Interviewer: An arginine sits amid leucines, isoleucines and glutamines on a helical face of our target, a transposase IS110-like N-terminal domain-containing protein from Pseudomonadota. The target sequence is: MYRTKVGVDLAKNIIQVCTLHGKKVTSNVGMSTVEFSLWLAKSKPVTVAFEACSTSNYWYQQAIKAGHDARLISAKLVKAVRQNQKTDKNDALAIAQTLFLPEVSFINGKNIEQQQLQSIQRLRELAIKSQNASQKQIVSLLLELNIRLPNT

The starting design, a 94-residue minibinder, is: DILAILLLIALLRLQRVIDKLVEKLDEAIRLFKMFETADEETRREIRKRQREVMEEIADLIAREDHLSFIARILKVLVRRQREREEGGEERRRQ

This is the structural model for those sequences.
């Protein structure tokens, strides 16, 4: 881990970035997606934490590509650390604070691989539903041509 | 009758593409599961095959953009049906 620790809250319209040097908050600012991409590219390597959610995987990988020590943290752990009301700034701070916990269990690359697998499984389920729908339409169209398929 | 037959051919072709897609998605699922337990050398081979399978899936989807081909067939059929109907109207006007 780097001494500079960053917690990132991926809010709906704003990416909130809380920077800790040691235990001291040095900044806690909102960024656009373009600003955050530039920040990742320009910053020296730091430890960057994201709360694991449907959108965090993309930014996790972008941070790794930019040379940062990227971490994924469970929403349950972030909730346990949050001391104040749920706001973007407080959420980003809580995410950064999880990096100080001893024996923290981070979500690893296998969990990201498992999320990709789940997406592929959902696509397969949709394709199977499409198979069934297409077969029903074929049977219906054959009946319009006065062709009945036998039961076997 | 001709329109129904061409729609049936289009549906059977679509069914075949979907069947191939399911087959490739099944292979992708197996590769992702194998990756979890594989050693580093085996993981390198699995990554290579994963990329190949994803490219094959992309190619299947790109060929399905041949909806324009099916649409061209349907346009020809609609045109031929209109011409038959217009010929019938000319006979009624005479």

What kind of evidence do we have?

Designer: Every structure and binding effect here is a computed prediction, not a laboratory measurement. The starting design has no reliable modelled placement on the target.

Interviewer: What does F35R, in the binder's first helix, do?

Designer: Phe35 has no dependable contacts to begin with, and predicted binding is essentially unchanged. Arg35 forms a salt bridge with the target's Glu113, but that charge pair apparently isn't enough. The starting design stays.

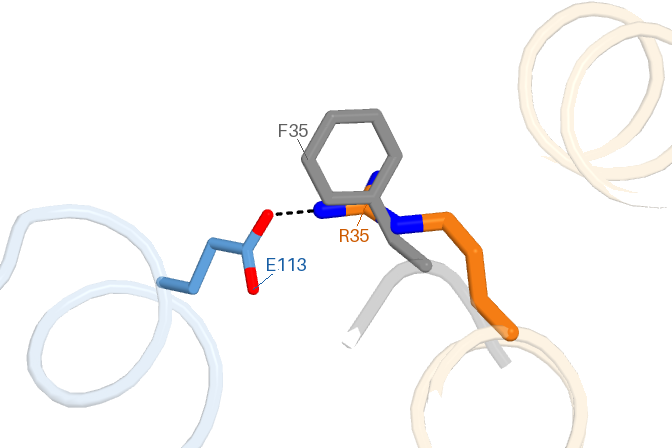
F35R beside target Glu113, with the old side chain gray, the new one orange and target residues blue. The close-ups each come from a single predicted structure, whose polar contacts are dashed; the text counts only contacts that most of the models share.

Interviewer: And D26Y with R47Y, one in each helix?

Designer: Neither Asp26 nor Arg47 has a known partner. The pair underperforms in silico and is dropped. The binder's placement remains uncertain, so contacts can't explain why.

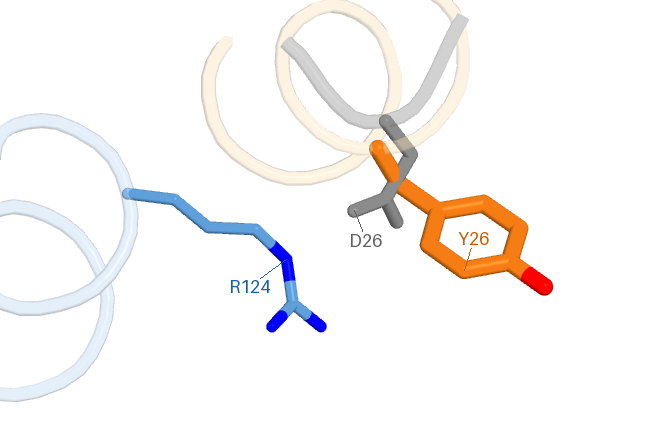
D26Y with target Arg124.

Interviewer: How about V22T and E36H?

Designer: Val22 and Glu36, both in the first helix, also lack established contacts. This is a predicted loss, again with no trustworthy pose to interpret, and we keep the start.

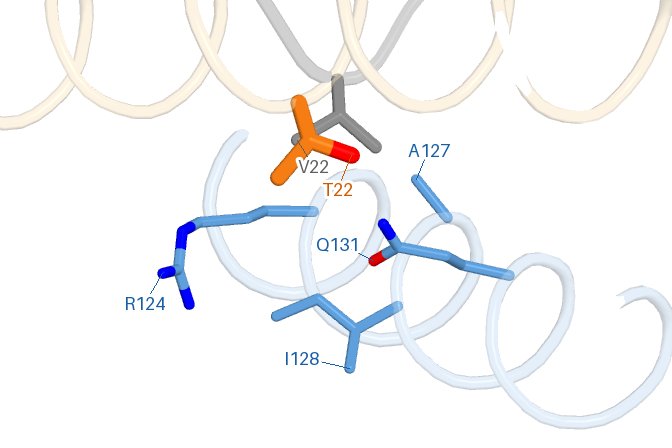
V22T with target Arg124, Ala127, Ile128 and Gln131.

Interviewer: What about F32Q with R82L?

Designer: Phe32, in the first helix, and Arg82, in the second, have no defined partners. The modelled interface improves greatly, making this the best design so far. Gln32 hydrogen-bonds to the target's Gln116 and Glu113 backbone, and lies against Leu117. Leu82 meets target Arg148. Glutamine's amide may fix the helix in place as phenylalanine cannot, but either replacement could be responsible.

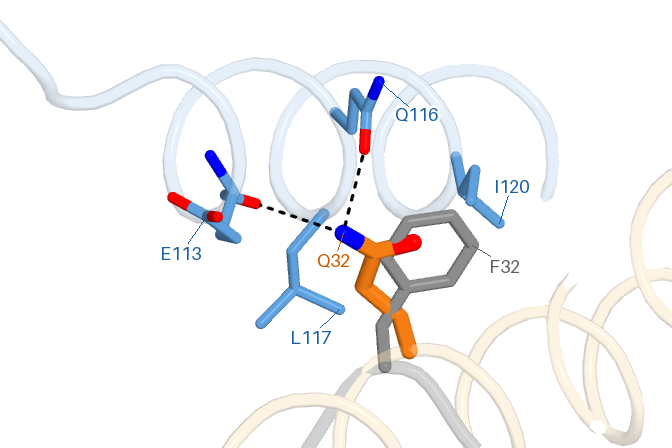
F32Q with target Glu113, Gln116, Leu117 and Ile120.

Interviewer: From there, what do I29D and Q32T do?

Designer: Ile29 nestles among the target's Leu117, Ile120, Gln121 and Arg124, while Gln32 makes those hydrogen bonds. The combination is predicted to be harmful and is discarded. Asp29 only grazes the first three, and Thr32 keeps just Leu117. A charge probably suits this greasy patch poorly, and threonine seems too short to reach glutamine's polar partners.

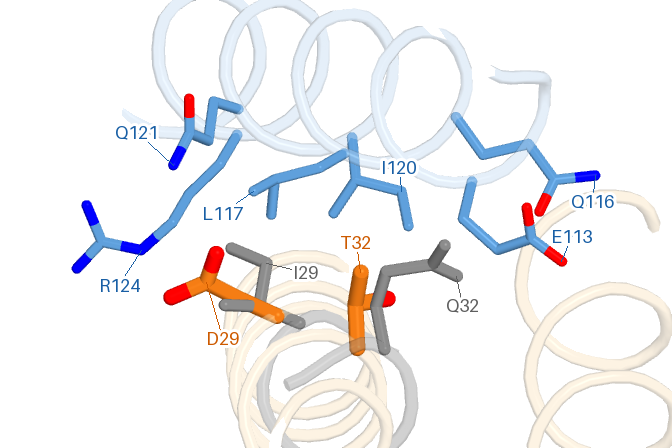
I29D and Q32T with target Glu113, Gln116, Leu117, Ile120, Gln121 and Arg124.

Interviewer: Earlier in that helix, how do Q15D and I18Y fare?

Designer: Gln15 hydrogen-bonds to the target's Ser134 and Gln135 backbone and touches Ile138. Ile18 rests on target Ser130 and Gln131. The result is a predicted gain, and both are kept. Asp15 hydrogen-bonds to Gln131 and Gln135, Tyr18 retains isoleucine's partners, and binder Val22 moves from Ala127 to Arg124. A carboxylate accepts hydrogen bonds well from glutamines, and the ring offers a broad surface, so both may contribute.

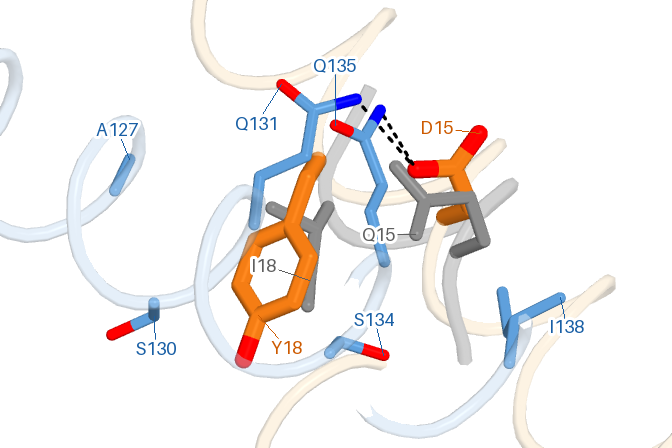
Q15D and I18Y with target Ser130, Gln131, Ser134, Gln135 and Ile138.

Interviewer: What happens with L25W and D26Q?

Designer: Leu25 lies against the target's Leu123 and Arg124, and Asp26 forms a salt bridge with that arginine. Predicted binding is sharply reduced, so neither is retained. Trp25 additionally reaches target Ile120, while Gln26 holds Arg124 with a hydrogen bond. Losing the charge pair may outweigh the added contact, or tryptophan may be too bulky.

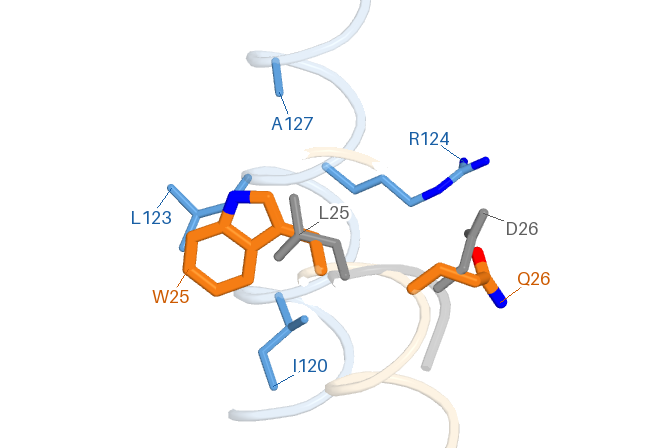
L25W and D26Q with target Ile120, Leu123, Arg124 and Ala127.

Interviewer: And E36M by itself?

Designer: Glu36 has no lasting contact with the target. The replacement outperforms in silico and joins the best design so far. Met36 settles against target Glu113 and Gln114. Binder Arg43 gains a salt bridge to Glu113, and binder Ile29 picks up Arg124 again. Removing a negative charge near Glu113 plausibly relieves repulsion, while methionine adds flexible packing.

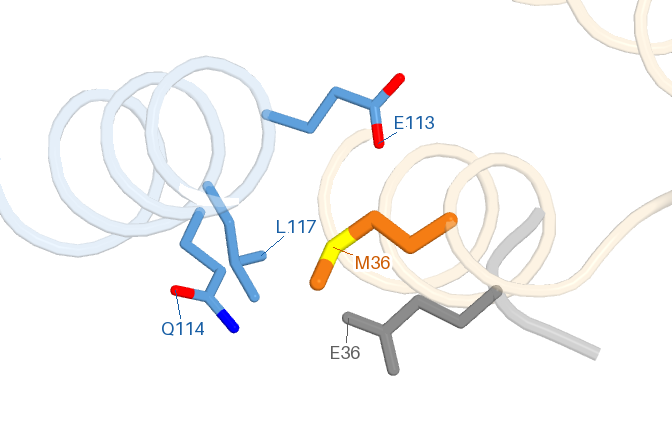
E36M with target Glu113, Gln114 and Leu117.

Interviewer: What do you make of E23A with K33R?

Designer: Glu23 has no steady partner, and Lys33 leans on the target's Leu117. This brings a large predicted loss and is set aside. Ala23 finds no partner either, and Arg33 still touches Leu117, so local contacts don't explain it. Farther away, binder Ala4 loses Leu145 and Leu8 loses Leu141, while Leu7 and Leu11 alter their contacts, suggesting that the helix sits differently.

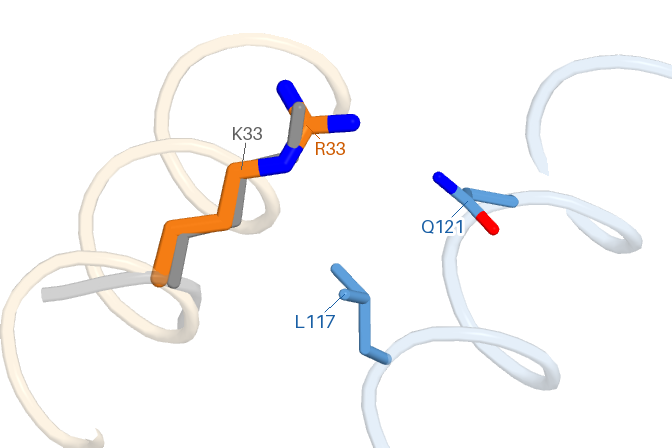
K33R with target Leu117 and Gln121, the old binder overlaid on the new pose.

Interviewer: In the second helix, what does I61R do?

Designer: Ile61 doesn't consistently touch the target. The replacement is predicted to be harmless, but isn't adopted. Arg61 merely brushes target Leu123, probably too lightly to matter.

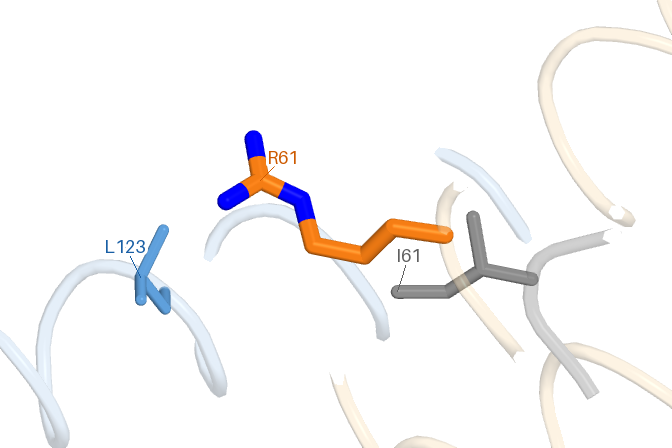
I61R with target Leu123.

Interviewer: How about L25Y with R63Q?

Designer: Leu25 contacts the target's Leu123 and Arg124, while Arg63 has no regular partner. Predicted binding is about unchanged, so the best design so far stands. Tyr25 adds target Ala127, binder Ile29 loses Arg124, and Gln63 stays unengaged. Position 25 apparently has room for a tyrosine ring.

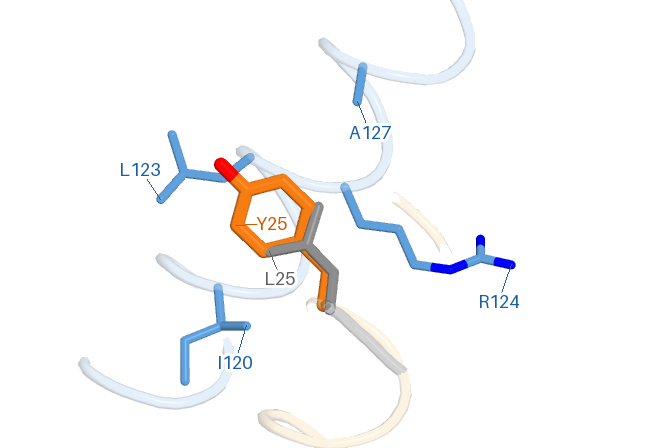
L25Y with target Ile120, Leu123, Arg124 and Ala127, the old binder overlaid on the new pose.

Interviewer: And L25Y paired with V22I?

Designer: Leu25 has those same contacts, and Val22 touches target Arg124. There is no clear predicted gain or loss, and neither is kept. Ile22 adds the target's Ala127 and Ile128, and Tyr25 also reaches Ala127, but binder Leu21 loses it. The larger side chains may mostly redistribute packing.

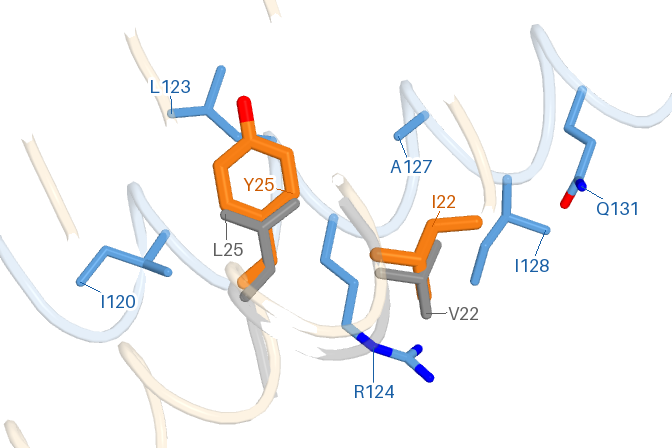
V22I and L25Y with target Ile120, Leu123, Arg124, Ala127, Ile128 and Gln131.

Interviewer: What if I61R comes with E86R?

Designer: Ile61 and Glu86, both in the second helix, lack stable target contacts. The modelled interface holds about level, and the pair isn't carried forward. Arg61 skims target Leu123 and Arg86 finds no partner, so both seem peripheral.

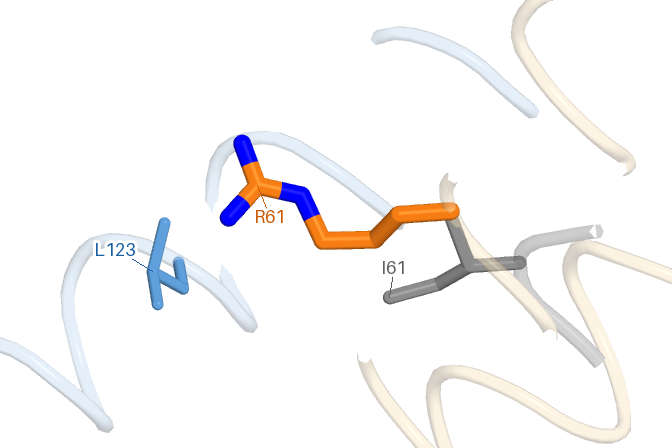
I61R with target Leu123.

Interviewer: What about D19T with V22I?

Designer: Asp19 hydrogen-bonds to the target's Gln131, and Val22 rests on Arg124. The modelled interface deteriorates badly, and the design is rejected. Thr19 has no steady contact, Ile22 touches only Ile128, and the pose shifts, with binder Ala4, Leu8 and Leu11 losing Leu145, Leu141 and Gln137 as other contacts form. Since V22I is tolerated alongside L25Y, the missing Asp19 bond is the likelier cause.

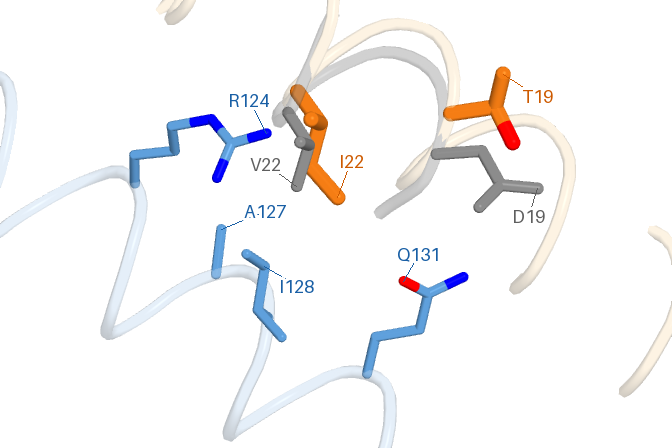
D19T and V22I with target Arg124, Ala127, Ile128 and Gln131.

Interviewer: And V22I alone?

Designer: Again Val22 starts against target Arg124. Predicted binding is effectively unchanged, and valine stays. Ile22 keeps Arg124 and adds Ala127 and Ile128 without evident benefit. That tolerance further implicates D19T in the previous design.

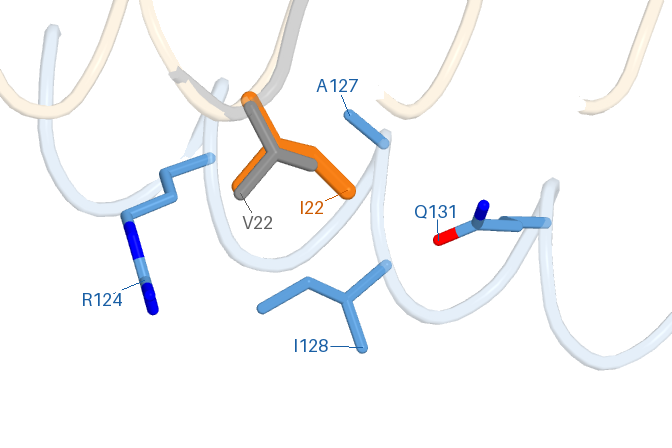
V22I with target Arg124, Ala127, Ile128 and Gln131, the old binder overlaid on the new pose.

Interviewer: Which design is best overall?

Designer: The one carrying Q15D, I18Y, F32Q, E36M and R82L. It far outperforms the start in silico and has a confidently predicted interface, although Leu82 no longer features in it. Its sequence is: DILAILLLIALLRLDRVYDKLVEKLDEAIRLQKMFMTADEETRREIRKRQREVMEEIADLIAREDHLSFIARILKVLVRRQLEREEGGEERRRQ

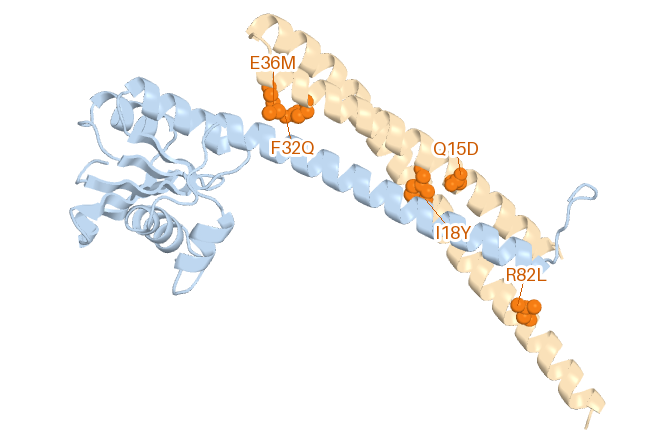
The whole final complex, with the target pale blue, the binder pale orange and side chains that differ from the start as orange spheres.

Interviewer: So what does this target want from a binder?

Designer: The predictions favor one long helix matching alternating greasy and polar patches. Binder Ala4, Leu7, Leu8, Leu11 and Leu12 cover the target's Ile138, Leu141, Leu142 and Leu145. Next come hydrogen-bond acceptors, binder Asp15 and Asp19, around target Gln131, with the binder's Tyr18 alongside.

In the middle, they favor nonpolar side chains at binder positions 21, 22, 25, 28 and 29, facing the target from Leu117 to Ala127, and aspartate at 26 to pair with Arg124. Near target Glu113, they favor binder glutamine at 32, methionine rather than glutamate at 36, and arginine at 43.

They argue against threonine at 19 and against the combinations I29D with Q32T, L25W with D26Q, and E23A with K33R, though the blame within each pair is unresolved. Modestly larger side chains at 22 and 25, or arginine at 61, bring no predicted gain.